Client: What is the target, and where does the binder sit?

Consultant: It is a bacterial DinB-like domain-containing protein. A 76-residue helical minibinder lies across a largely hydrophobic site formed by helices and nearby strand and loop residues.

Client: Here is the target sequence: MELKSKNQIELEIHQAFDEVINFIRQQDDSLFDRPKAEGKWSTGQQLDHLIKSVKPLSTGMGLPKFLLKFRFGTRNREERSFDELVEKYHKKLNEGGRATSPYIPPFIRIDQKNQLLNSYEDEKVRLIKVLQKWSETQLSNVIAPHPLLGKCTVRELLYFTIYHNYHHLDSIKDIP

And the starting binder: LDGLTPAEKRELARQYIADVARMLADYFRARRSGKVSPETLAAMRADTIRHIHMFFRLTLGPVAANDLKSDAELQQ

Folding the sequences together gives this model.
């Protein structure tokens, strides 16, 4: 079983967010509000979804850890590897898991591109900053619920964040 | 909560966390004593959790606080 260290997680968060930012900045602005197909999200909607998805994690990681432990308990199973976490995510998606109403993006206008990119970059900085306050032991043992994945360690939630950015970046790249 | 400014929410959150600190101290004191019934301990724990959840709503917002509900609803 291979677990990513806190330092490796930090580097991979930085890389995942920067890849999204760099791709969207280079994309033709006219594509920002254009869904790739009927029923699919535009690049702008994908970016809004990513911002909404990361905010609860960075905010929750800033809460007193003893409150999280009292409310949710501590880990009572083996930690999932990155690959095991990704496998569970795809299983939930295949079972029909979808973003709930608060995470479904509204229509996003082209003129929101710079604002959303700045917000997304701010979320990267905030997440990396709060991560500095967590030990390896805390990442392994503090748990919180994820709306799709159920109870996860905070390390597993960080794995989800890394992969989730790449998952949606793949969708953004498929926009003609 | 809808009528509160961000500053008012922060102040109310500070009050809730102070209350939670007292409730935790009372709960663990009662549990350690061995003289408090299991039913009373469960009620104290439930009250403490309700206050913790209000603190989450004040600090995380209703969307993120709702994601912290029972994972039984999320594991089907």
């Amino acid at each position: 079983m291979e677990l990513k260290s806190k330092n490796q997680i930090e580097l991979e968060i930085h890389q995942a967010f920067d890849e999204v930012i760099n791709f969207i900045r280079q994309q033709d602005d006219s594509l920002f509000d254009r869904p790739k197909a009927e029923g699919k999200w535009s690049t702008g909607q994908q970016l809004d979804h990513l911002i909404k998805s990361v905010k609860p994690l960075s905010t929750g990681m800033g809460l007193p850890k003893f409150l999280l432990k009292f409310r949710f308990g501590t880990r009572n199973r083996e930690e999932r590897s990155f690959d095991e976490l990704v496998e569970k995510y795809h299983k939930k998606l295949n079972e029909g898991g979808r973003a709930t109403s608060p995470y479904i993006p509204p229509f996003i206008r082209i003129d929101q591109k710079n604002q959303l990119l700045n917000s997304y970059e701010d979320e990267k900085v905030r997440l990396i900053k709060v991560l500095q306050k967590w030990s390896e032991t805390q990442l392994s043992n503090v748990i919180a619920p994820h709306p799709l994945l159920g109870k996860c360690t905070v390390r597993e939630l960080l794995y989800f964040t890394i992969y989730h950015n790449y998952h949606h970046l793949d969708s953004i790249k498929d926009i003609p | 909560l809808d009528g509160l400014t961000p500053a008012e929410k922060r102040e109310l959150a500070r009050q809730y966390i102070a209350d939670v600190a007292r409730m935790l101290a009372d709960y663990f004191r009662a549990r350690r004593s061995g003289k408090v019934s299991p039913e009373t301990l469960a009620a104290m724990r439930a009250d403490t959790i309700r206050h913790i959840h209000m603190f989450f709503r004040l600090t995380l917002g209703p969307v993120a606080a709702n994601d912290l509900k029972s994972d039984a609803e999320l594991q089907q």

What does the binder mutation L24W do?

Consultant: All structures and binding effects here come from computation, not experiment. This variant is predicted to bind far worse. Binder L24 rests against target F66 and F70, but with tryptophan no reliable pose emerges. The large ring probably doesn't fit.

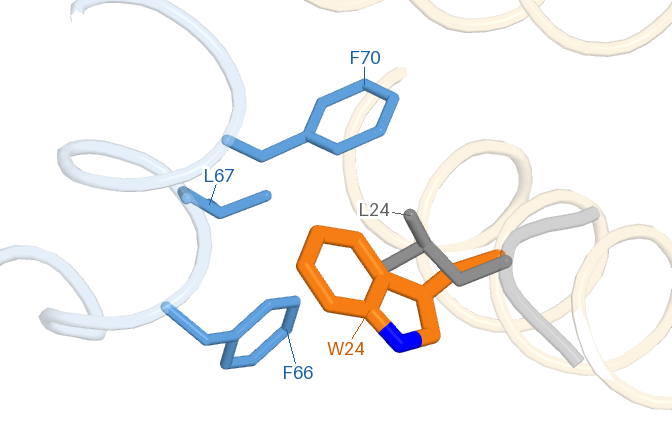
L24W beside target F66, L67 and F70, with the old side chain gray, the new one orange and target residues blue. In every panel, a dashed line is a polar contact in that particular model; the text counts only contacts that most of the models share.

Client: What about D71Q?

Consultant: Predicted binding is about the same. The binder's loop aspartate only grazes target K151, while glutamine lies against target P145. The pose shifts, and binder V63 loses target Y103. The starting design remains the parent.

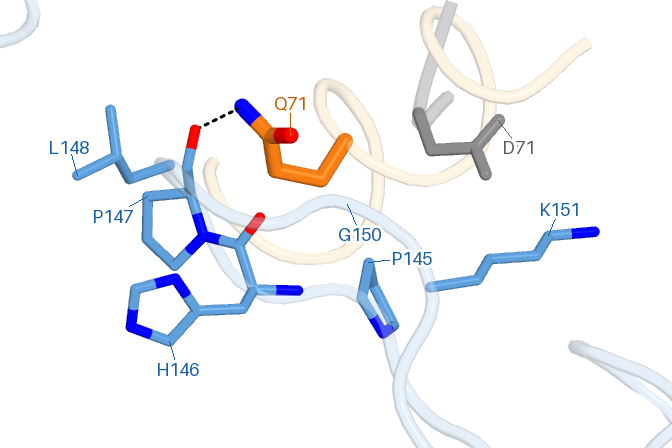
D71Q near target P145, H146, P147 and K151.

Client: And L74E?

Consultant: It is predicted to bind much like the parent. Binder L74 just brushes target P145, and glutamate finds no lasting partner, so there seems little to lose in this pose.

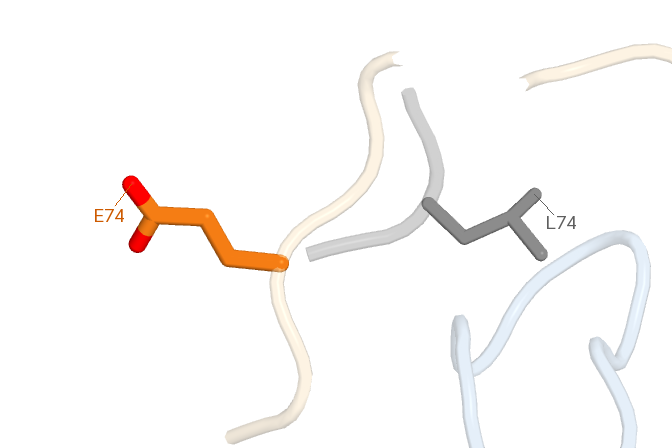
L74E, with the old binder overlaid on the new pose and no target residue near enough to draw.

Client: How does V63F fare?

Consultant: This variant is predicted to bind far better and becomes the parent. In binder helix 3, valine touches target P102 and Y103. Phenylalanine keeps both and reaches target K52 and P56, probably covering nonpolar surface that valine is too short for. Elsewhere, binder H53 gains a hydrogen bond to target R71, while binder R45 loses one to the backbone of target F70.

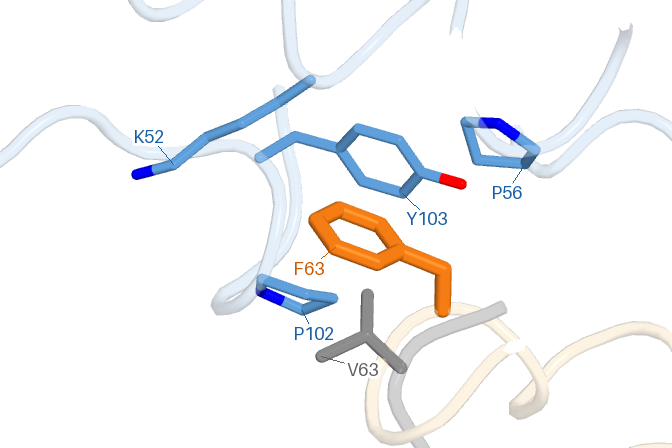
V63F among target K52, P56, P102 and Y103.

Client: What happens with N66V+K69L?

Consultant: Predicted binding hardly changes, so neither is kept. Binder position 66, in helix 3, trades packing against target P145 and P147 for a backbone hydrogen bond to target R71. Binder loop position 69 keeps its own backbone bond to that arginine and adds target P145, G150 and K151. Gains and losses may cancel.

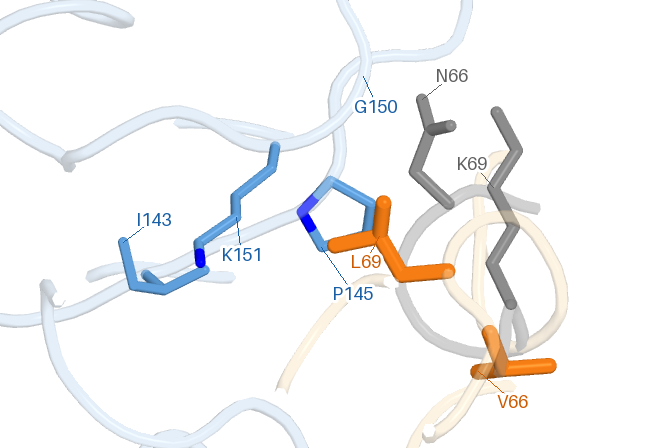
N66V+K69L near target I143, P145, G150 and K151, with the old binder overlaid on the new pose.

Client: And Q76S?

Consultant: It is predicted to bind far worse. The binder's terminal glutamine hydrogen-bonds to the backbone of target T74 and N76, lies against target I143 and K151, and bonds through its own backbone to target R77 and R80. Serine holds no stable contact, presumably because it is too short to anchor the tail.

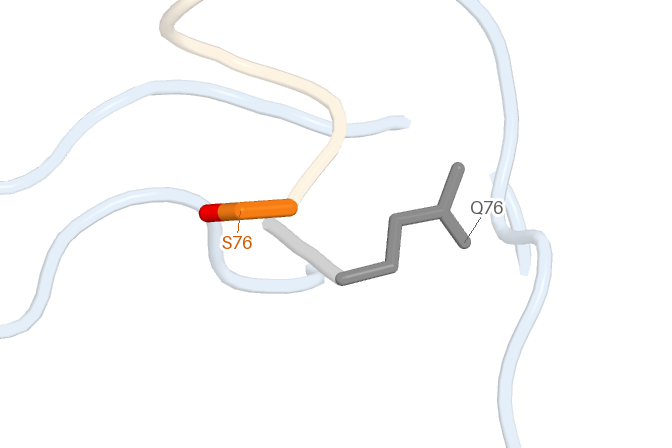
Q76S, with the old binder overlaid on the new pose and no target residue within drawing range.

Client: What does I17L+Y27F do?

Consultant: The pair leaves predicted binding about level and is not carried forward. In binder helix 1, leucine keeps target P64 but loses target L67. Either aromatic ring at binder position 27 meets target F70, suggesting the hydroxyl matters little.

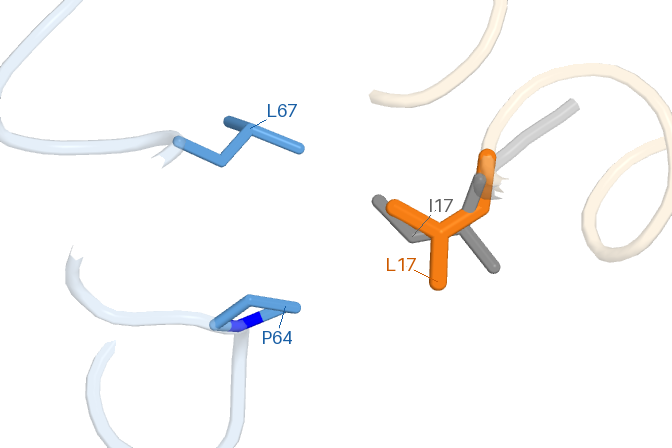
I17L beside target P64 and L67.

Client: How about P62S?

Consultant: Far worse binding is predicted. Either residue in this binder loop only skims target P102, so direct contacts don't explain it. The pose shifts, and despite some new packing, binder F63 loses target K52 and binder H53 loses its bond to target R71. Proline's rigidity may help position helix 3.

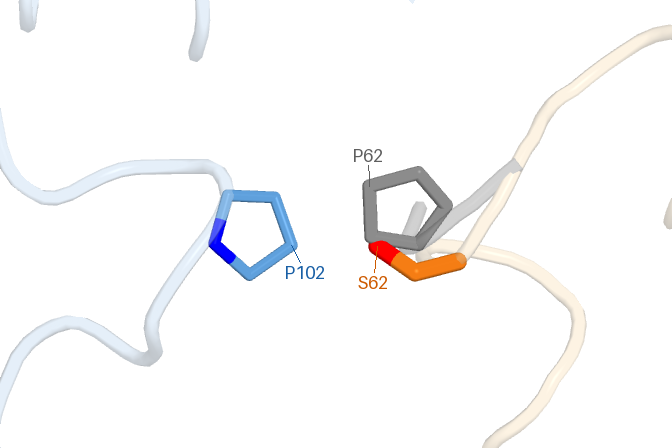
P62S near target P102, with the old binder overlaid on the new pose.

Client: And D67W?

Consultant: It is predicted to bind far better, and the parent becomes V63F+D67W. The aspartate in binder helix 3 touches only target F72, whereas tryptophan spans target G60, L68, F72, A144 and P145. A broad ring plausibly suits this nonpolar patch better than a small charged group. Binder D71 also gains a salt bridge with target K151.

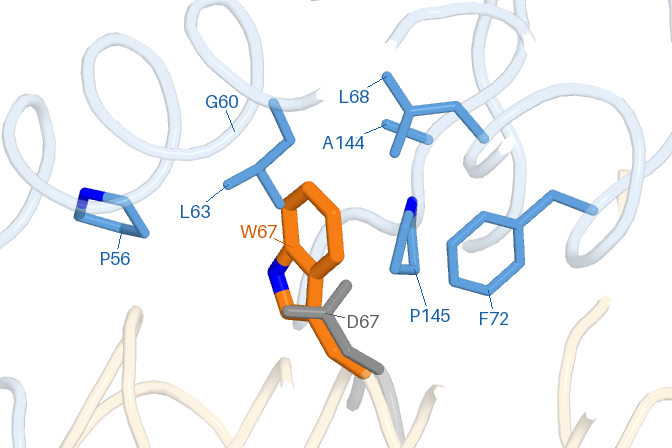
D67W among target G60, L68, F72, A144 and P145.

Client: What about F28I?

Consultant: Predicted binding is essentially unchanged, and the parent stays. Phenylalanine in binder helix 1 touches target F70, while isoleucine has no consistent contact. Other binder residues surround that target ring, which may make this contact dispensable.

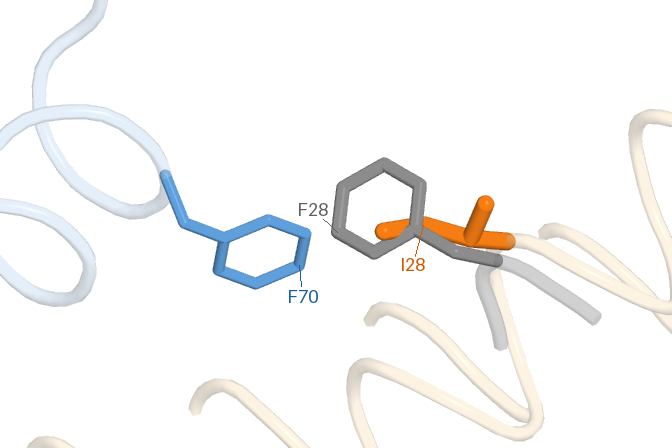
F28I near target F70.

Client: How does F56K fare?

Consultant: This variant is predicted to bind far worse. From helix 2, binder F56 nestles among target L63, L67, R71 and F72. With lysine there is no trustworthy pose, likely because a positive charge is poorly tolerated in a greasy patch beside an arginine.

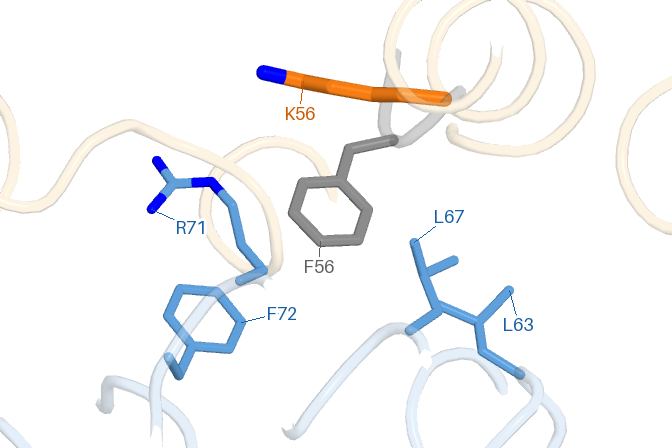
F56K among target L63, L67, R71 and F72.

Client: And R45Y?

Consultant: It is predicted to bind about as well as the parent and is not kept. In this parent, R45 in binder helix 2 both touches target F70 and hydrogen-bonds to its backbone. Tyrosine retains only the packing, so that bond appears nonessential.

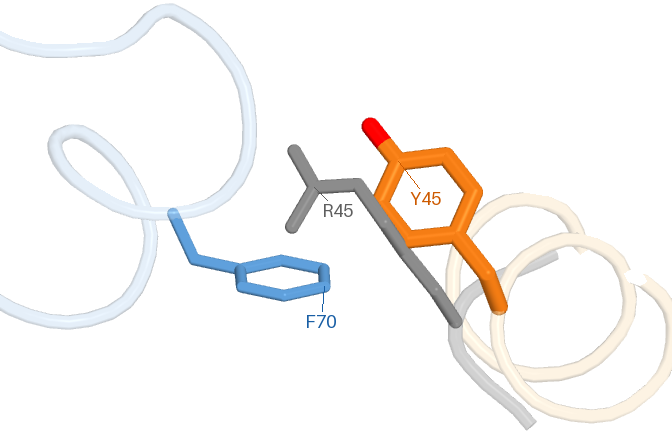
R45Y beside target F70.

Client: What does K69E do?

Consultant: The charge reversal makes no real difference to predicted binding, so lysine stays. Both residues bond to target R71 through the binder's loop backbone, which probably explains why lysine, leucine and glutamate are all tolerated.

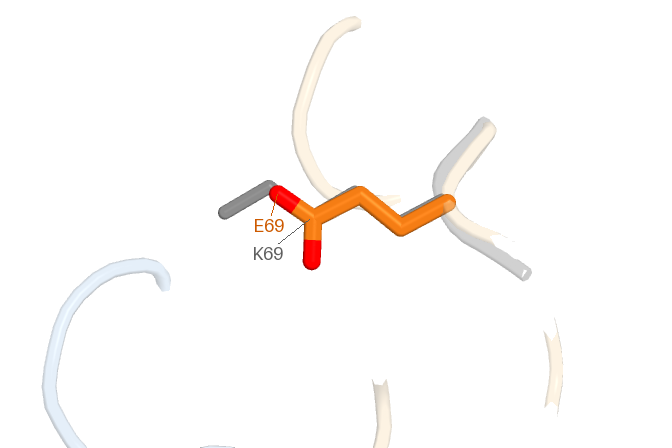
K69E, with no target residue close enough to show.

Client: What happens with W67L+L74D?

Consultant: Together they are predicted to bind worse. Leucine at binder position 67 keeps target F72 and P145 but loses target G60, L68 and A144. Binder L74 now lies against target F72, P145 and K151, and aspartate retains only K151. Both mutations shed nonpolar contact, so neither can be blamed alone. The neutral L74E result comes from a parent where that leucine is hardly engaged.

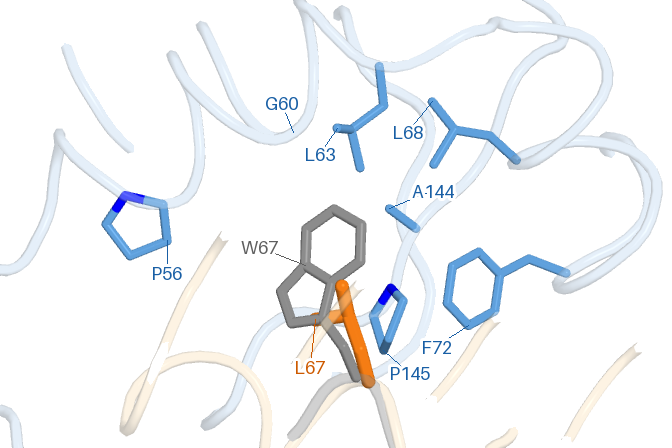
W67L among target G60, L68, F72, A144 and P145.

Client: How about T59V?

Consultant: Predicted binding stays much the same, as does the parent. Threonine in binder helix 2 rests on target L63, while the similarly sized valine only grazes target T59 and L63. This contact seems to contribute little.

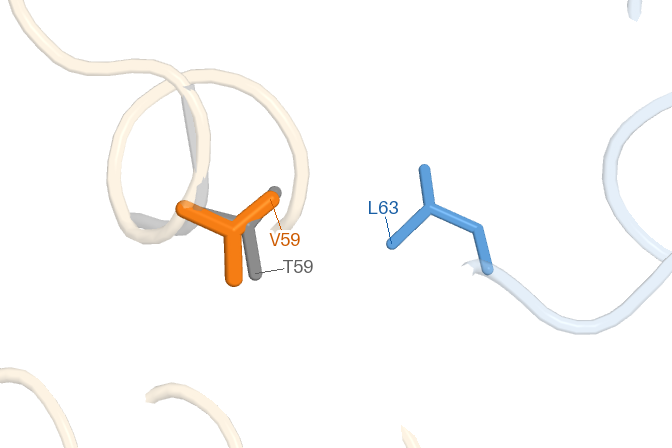
T59V near target L63.

Client: And L24S+F55V?

Consultant: The pair is predicted to bind better and joins the parent. Serine in binder helix 1 keeps target F70 but loses target F66, while valine in helix 2 retains target L63 and L67. Binder V20, A21 and I49 gain target L67, F66 and F70, respectively, though some contacts lapse, including binder W67 with target L68. Smaller side chains may let the helices settle closer, but neither mutation is tested alone.

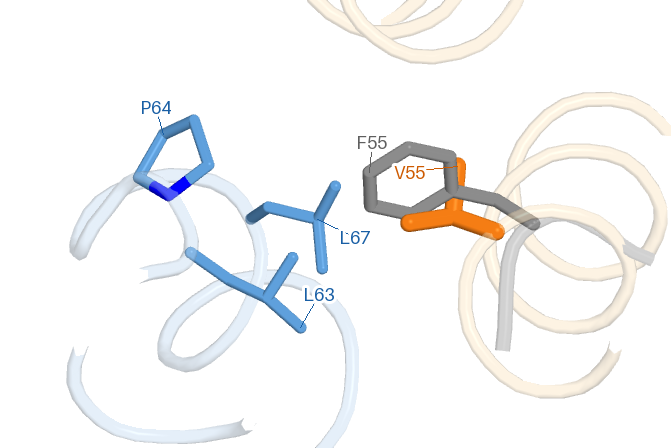
F55V beside target L63, P64 and L67.

Client: Which design comes out best overall?

Consultant: L24S+F55V+V63F+D67W, which has a confidently modelled interface and is predicted to bind far better than the start.

Its sequence is: LDGLTPAEKRELARQYIADVARMSADYFRARRSGKVSPETLAAMRADTIRHIHMVFRLTLGPFAANWLKSDAELQQ

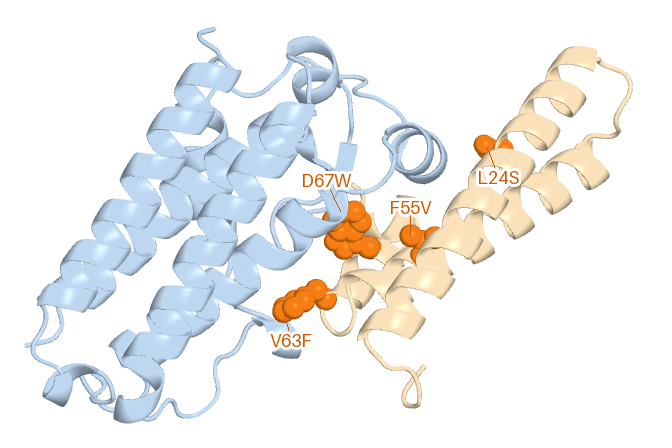
The final complex, with the target pale blue, the binder pale orange and the side chains of L24S+F55V+V63F+D67W as orange spheres.

Client: So what does this target want from a binder?

Consultant: The predictions favor large aromatics at the heart of the interface: binder F56 against target L63, L67 and F72, binder F63 against target K52, P56, P102 and Y103, and binder W67 against target G60, F72, A144 and P145. They also favor keeping binder P62, probably to shape the loop, and Q76, whose hydrogen bonds appear to secure the tail.

Bulk isn't favored everywhere. Binder positions 24 and 55 do better when made smaller together, while 17, 27, 28, 45, 59, 66, 69 and 71 tolerate the mutations tried. In the binder, the predictions argue against tryptophan at 24, lysine at 56, serine at 62 or 76, and leucine at 67 combined with aspartate at 74.